Reading the interface of a helical minibinder on a PCC domain-containing protein, one mutant at a time

The surface in question belongs to a PCC domain-containing protein from Glycomycetaceae, and the binder covers it with one long helix and the loop that follows. The helix runs over target residues Leu56, Asn62, Glu63, Tyr64, Ala65 and Tyr66, then reaches Asp67, Gln68 and a charged patch made of Glu92, Lys95 and Arg97. The loop sits near target Asp18, Pro69, Arg107 and Trp109. It is a mixed surface, with aromatic and aliphatic patches lying between charges of both signs. Structures and outcomes here were all computed, not measured, and whether any of these designs really binds is unknown.

Target sequence: MSLDRHRRNDMLALEIRDAELLTELAEQLKEKGIDRAALSVIGGVDSFTIITMSALSAEDRNEYAYDQPAELTGTGELVDGELHVHVSCGLEGGKARVGHLKEAHVRTWFAKVHVTPL

Starting binder, a 91-residue minibinder and the first reference: SLRRARIKLDEAEEQLNIKLENAETKLRYLQAALAGELPDMFNKMLMNKDGEIPTPEELIAEIAETKAEMTEVKAKQAVVKTLQEIVEALS

Predicted complex (target, then binder):
Amino acid sequence: MSLDRHRRNDMLALEIRDAELLTELAEQLKEKGIDRAALSVIGGVDSFTIITMSALSAEDRNEYAYDQPAELTGTGELVDGELHVHVSCGLEGGKARVGHLKEAHVRTWFAKVHVTPL
Amino acid sequence: SLRRARIKLDEAEEQLNIKLENAETKLRYLQAALAGELPDMFNKMLMNKDGEIPTPEELIAEIAETKAEMTEVKAKQAVVKTLQEIVEALS
Repeated sequence: MSLDRHRRNDMLALEIRDAELLTELAEQLKEKGIDRAALSVIGGVDSFTIITMSALSAEDRNEYAYDQPAELTGTGELVDGELHVHVSCGLEGGKARVGHLKEAHVRTWFAKVHVTPL
Repeated sequence: SLRRARIKLDEAEEQLNIKLENAETKLRYLQAALAGELPDMFNKMLMNKDGEIPTPEELIAEIAETKAEMTEVKAKQAVVKTLQEIVEALS
């Protein structure tokens, strides 16, 4: 049943500009009546914040805020209206920062999100 | 424990490294903007909430503030480095 629905529903492509990525993505998904989906993200962001697990405990979190432009790639899901996106952000010099995305601001460029409704 | 102290110091070091990277990036863009060398597509990074690019006087002030922040961060980095060396010597 759900696998057939997944295969029969074409992917949607959403575009995010001049916004906080997760807030705008959640709004567009809500407008389209999508409450459960797989997500793939690609874009350019002007700043981002990620959350990682602490080396002390998987239950502890460290938050890192990068006020730097980045090439963002991510995968995630929408479950019961909640977004969960893990990202790899490429910074100047080819450095990568990875984690659970808390926020990202899209201003200079844009982001595309490919959505597979489940 | 010494392991817990090491992990906490490593976290503090990473937070300071990020603050320095952010400040260095901001400084480069501010200096480029003051020199008239910032490409237009990057102006959005410097715009205030009203959509206005900072004046030369505002850029000079922000450059000075950013340099002061970098000095403070580097001083804190040195303290963290010293503490890391102490913890390693005790391990």

In the starting model, binder Glu21 formed salt bridges with target Lys95 and Arg97, and binder Asn22 hydrogen-bonded to Gln68 and to the backbone of Ala65 and Asp67. Binder Ile18 lay against Tyr64 and Tyr66, and binder Lys44 paired with Asp18. Each mutant below is compared with the reference of its moment, and a mutant becomes the new reference only if it scores better.

The first mutant carried R4W and R28K, both on the helix, and the pair was predicted to be neutral, so the starting design stayed the reference. Binder Arg4 had packed on target Leu56, and Trp4 did the same. Binder Arg28 had a salt bridge with target Glu92, and Lys28 kept it. The likely reason for the tie is that both substitutions preserved the contact already there: a greasy surface on leucine, and a positive charge beside a glutamate.

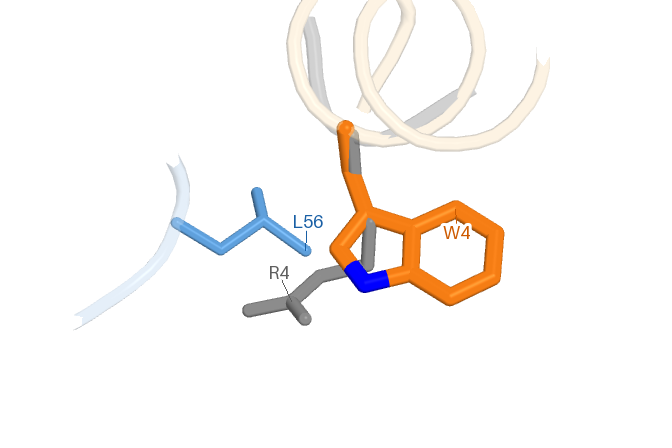
R4W beside target Leu56, with the old side chain in gray, the new one in orange and the target in blue. In every panel, a dashed line is a polar contact in that particular model; some don't hold up in repeat predictions, and the text doesn't count them.

Next came N22Q with T25N, two helix substitutions that were together predicted to weaken binding severely; the reference did not change. Asn22 had been hydrogen-bonded to Gln68 and to the backbone of Ala65 and Asp67, while also packing on Tyr66 and Asp67. Thr25 made only slight contact with Gln68 and Pro69. The mutant had no dependable modelled placement on the target, so its new contacts cannot be read. Glutamine has the same amide as asparagine on a longer chain, which may not fit so closely held a spot, though T25N could have contributed.

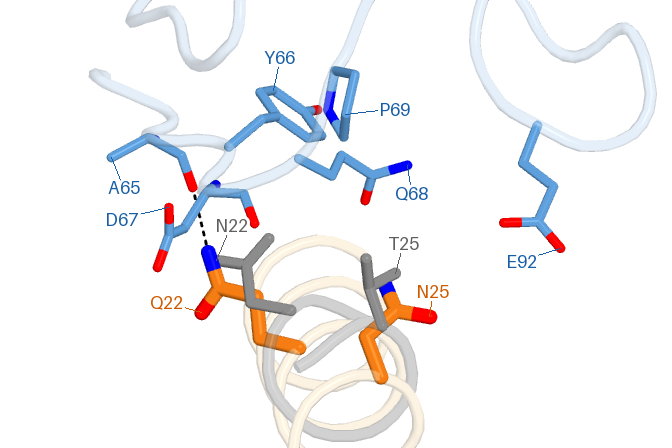
N22Q and T25N, shown with target residues Ala65, Tyr66, Asp67, Gln68, Pro69 and Glu92.

E11I and E21R were then made together on the helix, and the mutant was far inferior by the score, leaving the starting design in place. Glu11 had hydrogen-bonded to target Asn62 and packed on it. Glu21 had hydrogen-bonded to Gln68 and formed salt bridges with Lys95 and Arg97. Once again the model gave no reliable pose. Charge offers a plausible reason: Arg21 would bring a positive group to a place where the target already presents two.

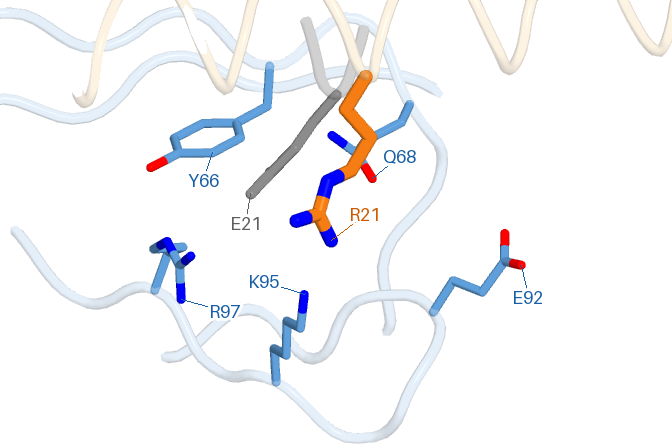
E21R with target residues Tyr66, Gln68, Glu92, Lys95 and Arg97.

The mutant with R3Y and E14N, again on the helix, outperformed the reference in silico by a clear margin and became the new reference. Position 3 touched Ala55 and Leu56 only lightly, both as arginine and as tyrosine. At position 14, glutamate had packed on target Tyr64, whereas asparagine hydrogen-bonded to it. The salt bridge between binder Arg28 and target Glu92 dropped out of the model, so the gain was not a simple sum of added contacts. The new polar contact with Tyr64 may have helped, but the two substitutions were never separated.

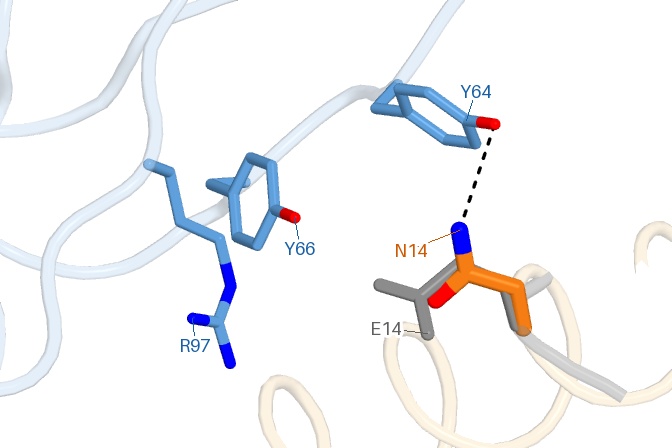
E14N near target residues Tyr64, Tyr66 and Arg97.

On that new reference, E11K was combined with R28A, and the pair was predicted to be strongly damaging, so neither was kept. Glu11 now hydrogen-bonded to and packed on both Asn62 and Tyr64 of the target, while Arg28 only grazed Glu92. No trustworthy interface was modelled for the mutant. E11K reversed a charge and R28A removed one. Either could matter, but the contacts do not show which did.

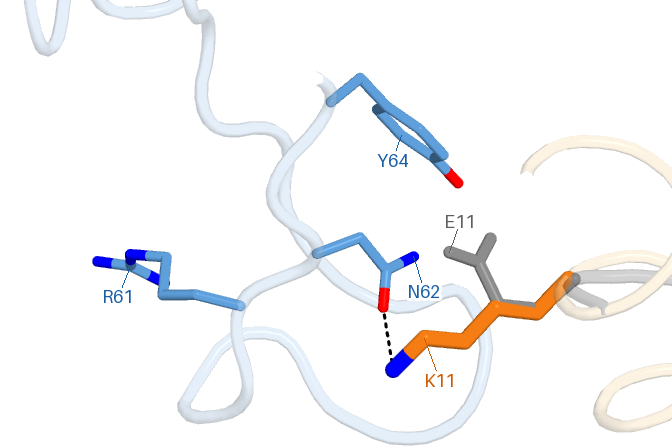
E11K with target residues Arg61, Asn62 and Tyr64.

Attention then moved to the loop, with F42M and M45W. This mutant was predicted to strengthen binding by a large margin, and it replaced the reference. Phe42 had brushed target Thr108, and Met42 made no lasting contact. Met45 had packed on target Pro69, and so did Trp45, with a larger aromatic surface that plausibly suits a proline. Along the helix, Glu21 now packed on Gln68, Lys26 formed a salt bridge with Asp67, and Arg28 regained its salt bridge with Glu92. Some contacts went the other way: Ile7 no longer packed on Ala55, Glu11 lost its hydrogen bond to Asn62, and Met41 stopped packing on Thr108. The two substitutions came together, so the gain belongs to the pair.

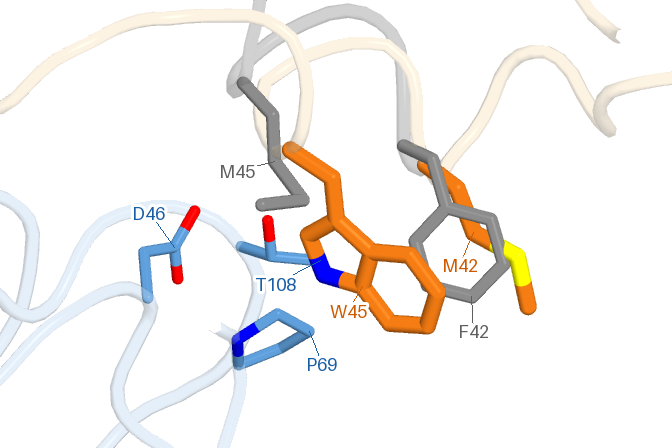
M45W and F42M with target residues Asp46, Pro69 and Thr108.

E21S and W45E were tested next against this stronger reference, and together they were far inferior by the score, so the reference held. Ser21 kept a hydrogen bond to target Gln68 but lost the salt bridges with Lys95 and Arg97. Glu45 gave up Pro69, and although it gained a salt bridge with Arg107, it also sat close to the like-charged Asp46. The salt bridges of Lys26 with Asp67 and Lys49 with Glu103 disappeared too. Lost charge pairing at position 21 and repulsion at 45 are both reasonable suspects.

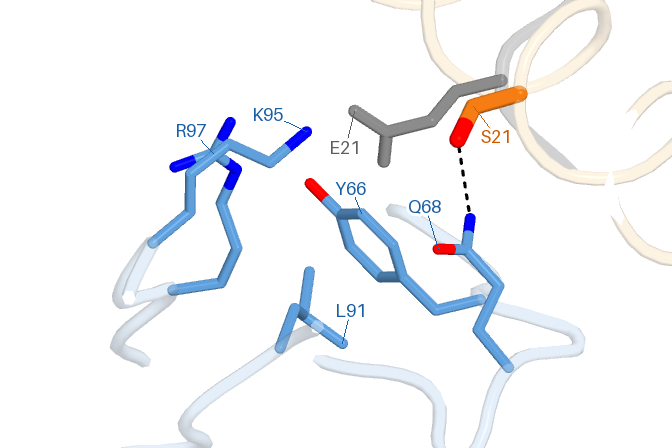
E21S with target residues Tyr66, Gln68, Leu91, Lys95 and Arg97.

In the following mutant, E11R and E21D, both on the helix, underperformed by a wide margin in silico and were dropped. Arg11 packed on and hydrogen-bonded to target Asn62 but no longer engaged Tyr64. Asp21 still hydrogen-bonded to Gln68 and paired with Lys95, yet lost Arg97. Aspartate has the same charge as glutamate on a shorter side chain, which may explain why only part of the pairing survived. Asn14 also lost its hydrogen bond to Tyr64, so the damage cannot be assigned to one position.

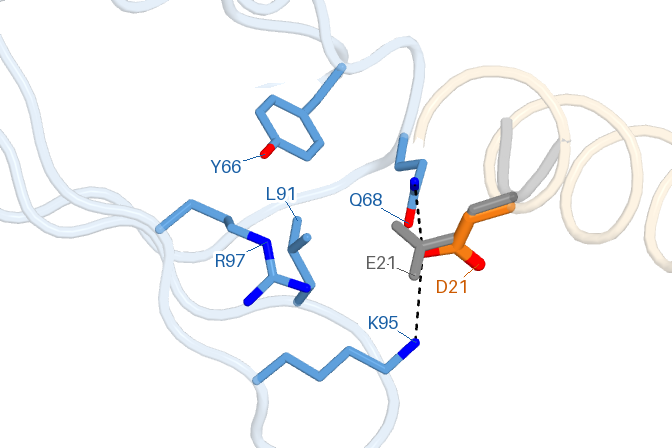
E21D with target residues Tyr66, Gln68, Leu91, Lys95 and Arg97.

E21A on the helix was paired with K44R in the loop, and the combination was predicted to weaken binding greatly, so the reference stood. Ala21 barely met target Gln68 and had no charge to offer Lys95 or Arg97. Arg44 kept the salt bridge with Asp18, as its positive charge would suggest, but no longer packed on Arg107. The loss of the acidic group at position 21 is the more visible change, though the pair was not split.

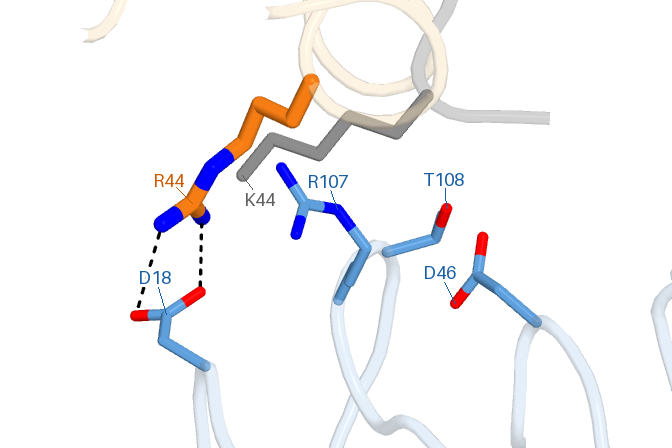
K44R with target residues Asp18, Asp46, Arg107 and Thr108.

The mutant with N22Y and M41F was heavily damaging by prediction, and the reference was retained. Asn22 still had its hydrogen bonds to Gln68 and to the backbone of Ala65 and Asp67, while Met41 in the loop packed on target Trp109. The model could not place the mutant with any confidence. Tyrosine is much bulkier than asparagine and lacks its amide, which makes it a doubtful substitute at position 22; M41F was not tested apart from it.

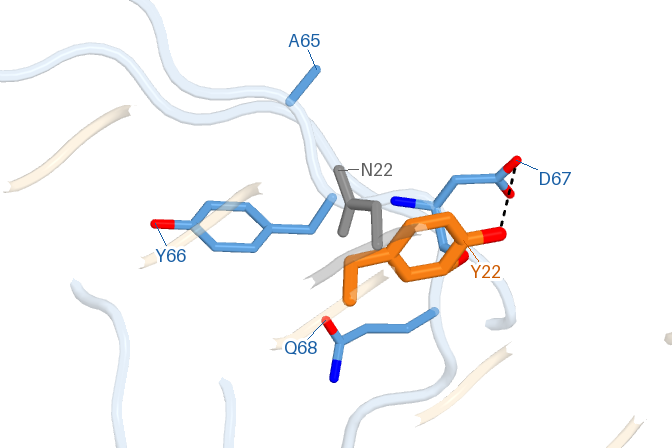
N22Y with target residues Ala65, Tyr66, Asp67 and Gln68.

T25E and K49R followed, one on the helix and one in the loop, and the mutant was far inferior to the reference by the score. Thr25 had packed on target Gln68. Lys49 had a salt bridge with Glu103, and its backbone hydrogen-bonded to Arg107. No firm pose came out of the model. Arginine preserves the positive charge at 49, whereas T25E puts a longer, charged side chain where a small one had packed. That may make T25E the likelier problem, but this is only an inference.

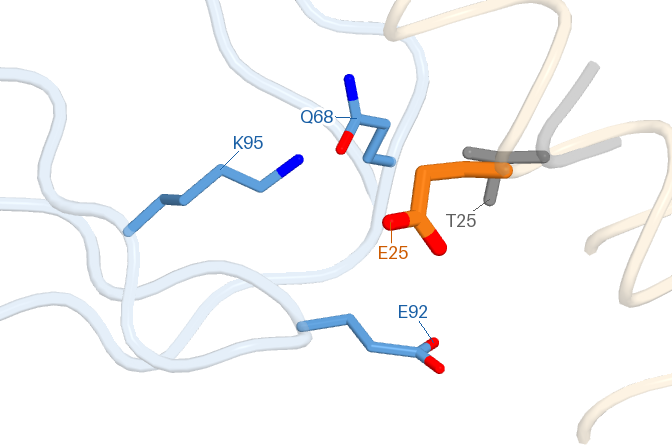
T25E with target residues Gln68, Glu92 and Lys95.

K26F and K49F were then introduced together, and they were predicted to weaken binding markedly, so the reference stayed. Lys26 had held a salt bridge with target Asp67, and Lys49 one with Glu103. Neither phenylalanine made a lasting contact with the target. An uncharged ring cannot replace a lysine opposite an acid, which fits the loss of both salt bridges. Asn14 also lost Tyr64, and Lys44 no longer packed on Arg107.

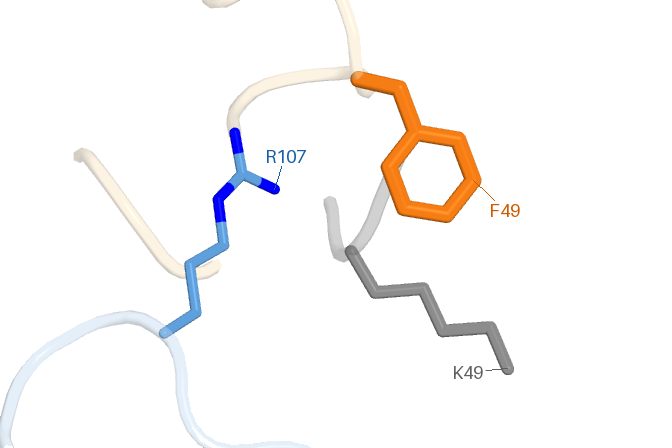
K49F near target Arg107, with the old binder laid onto the new pose.

With I18V on the helix and N48L in the loop, the mutant fell far below the reference in silico and was set aside. Ile18 had packed on both Tyr64 and Tyr66 of the target; the smaller valine reached only Tyr66. The backbone of Asn48 had hydrogen-bonded to Arg107, and Leu48 had no steady contact. The salt bridges made by Lys26 and Lys49 were missing as well. Less greasy surface at 18 is a plausible contributor, but it seems a small change for so large a drop.

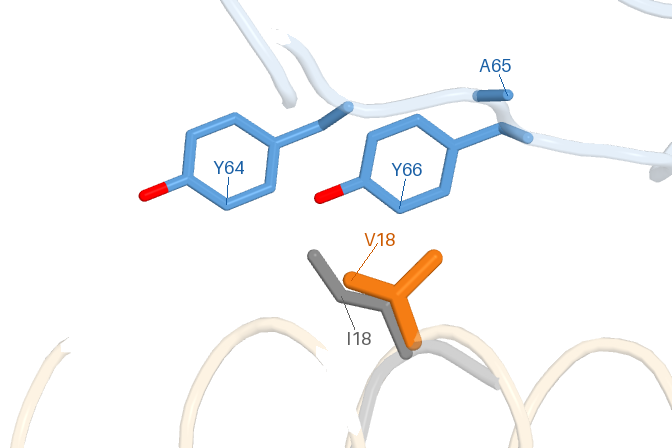
I18V with target residues Tyr64, Ala65 and Tyr66.

R28E and Y29M, neighbors on the helix, made a mutant predicted to be severely damaging, and the reference was kept. Arg28 had a salt bridge with target Glu92, and Glu28 found no steady partner, as expected when one acid faces another. Tyr29 had packed on Pro69 and hydrogen-bonded to Glu92. Met29 kept the proline contact but, having no hydroxyl, lost the hydrogen bond.

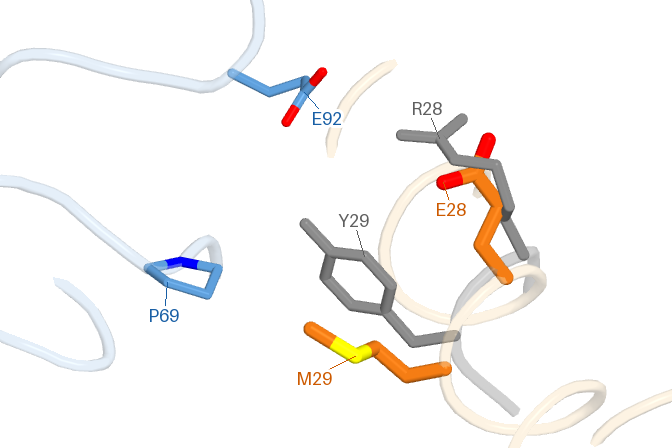
Y29M and R28E with target residues Pro69 and Glu92.

In the loop, W45L was joined by G51Y, and this mutant was also far inferior by the score, leaving the reference as it was. Trp45 had packed on target Pro69, and Gly51 had only skimmed Arg107. No dependable placement was modelled, so the contacts do not settle the cause. Leucine offers less surface than tryptophan and no aromatic ring, while G51Y added bulk where there had been none.

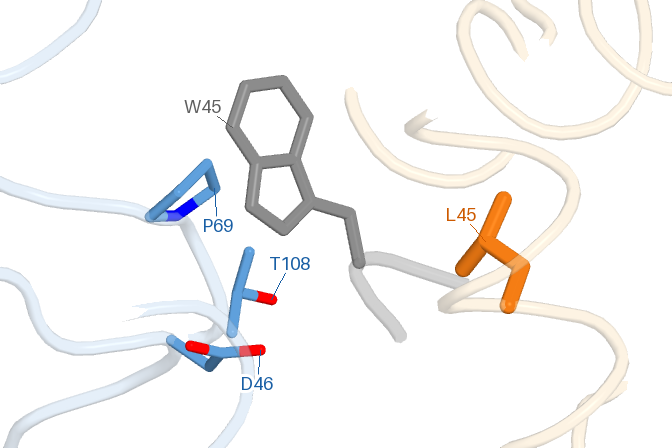
W45L with target residues Asp46, Pro69 and Thr108, the variant laid onto the earlier design's pose.

E11I returned, this time with Q15Y, and the helix pair underperformed the reference by a large margin in silico. Ile11 made only faint contact with Ser54, Leu56 and Asn62, losing the hydrogen bond to Tyr64 that Glu11 had made. Tyr15 still packed on Tyr64, but the hydrogen bond from Gln15 to the backbone of Glu63 was gone. Loss of polar groups facing polar partners is the simplest reading. The salt bridges of Lys26 and Arg28 vanished too.

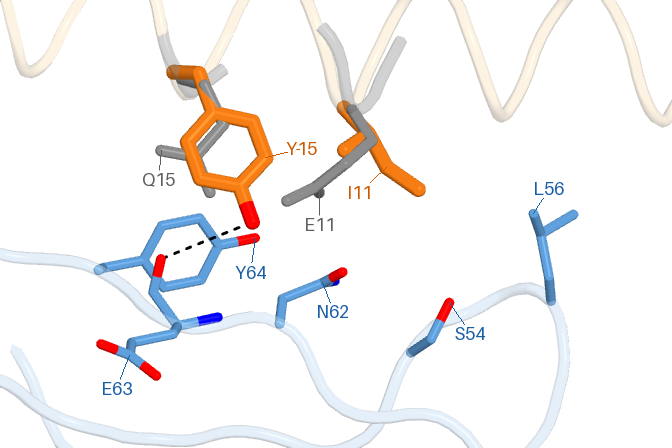
E11I and Q15Y with target residues Ser54, Leu56, Asn62, Glu63 and Tyr64.

E11D and K49L were combined in the next mutant, which was predicted to weaken binding badly, and the reference was unchanged. Asp11 kept the hydrogen bond to target Tyr64 but no longer packed on Asn62 or Tyr64, in line with its shorter side chain. Leu49 had no charge for Glu103 and made no steady contact. The salt bridge from Lys26 to Asp67 and the hydrogen bond from Tyr29 to Glu92 were also lost, so the blame cannot be divided.

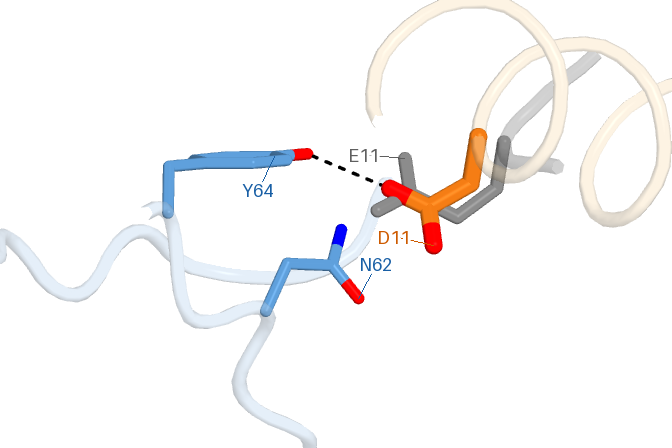
E11D with target residues Asn62 and Tyr64.

That was the final mutant, and the best design overall was the one that added F42M and M45W to R3Y and E14N. It was predicted to be far superior to the starting design, with a confidently modelled interface.

Final binder: SLYRARIKLDEAENQLNIKLENAETKLRYLQAALAGELPDMMNKWLMNKDGEIPTPEELIAEIAETKAEMTEVKAKQAVVKTLQEIVEALS

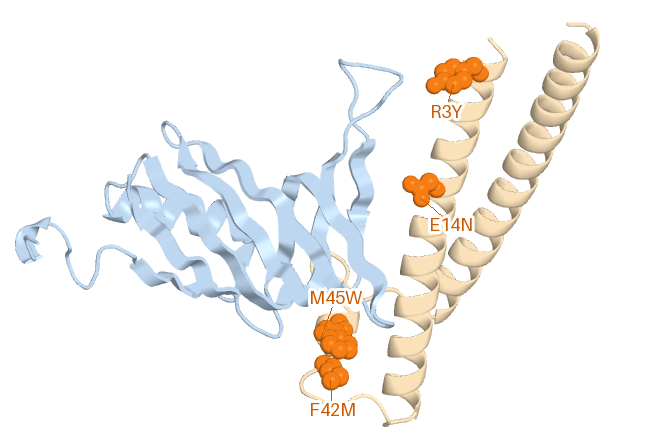
The whole final complex, with the target in pale blue, the binder in pale orange and the side chains that differ from the start as orange spheres.

What does this target want from a binder? The predictions favor a helix whose polar and charged side chains are matched closely to their partners. Position 21 sits opposite target Lys95 and Arg97 and calls for an acid, with glutamate preferred: arginine, serine, aspartate and alanine all appeared in much weaker mutants. Position 22 favors asparagine, since mutants with glutamine or tyrosine there fared badly. Position 11 favors glutamate near Asn62 and Tyr64, as isoleucine, lysine, arginine and aspartate all came with large losses. Every one of those mutants carried a second substitution, so these are consistent patterns, not isolated proofs.

Elsewhere on the helix, asparagine at 14 and glutamine at 15 supply hydrogen bonds, and isoleucine at 18 covers the two tyrosines. A small threonine at 25 seems preferable to asparagine or glutamate. A positive charge at 26 suits Asp67, and one at 28 suits Glu92, where lysine appeared as good as arginine. Tyrosine at 29 serves both Pro69 and Glu92. Position 4 looks permissive, provided it still covers Leu56.

In the loop, the predictions favor a large aromatic at 45 against Pro69, and lysines at 44 and 49 facing Asp18 and Glu103. Keeping the charge at 44 or 49 did not rescue the mutants with arginine there, but their partner substitutions may be to blame. The things to avoid are acids near Asp46 or Glu92, positive charge near Lys95 and Arg97, and greasy side chains in place of the lysines that pair with the target's acids. Testing the paired substitutions one at a time would show which of these lessons stands on its own.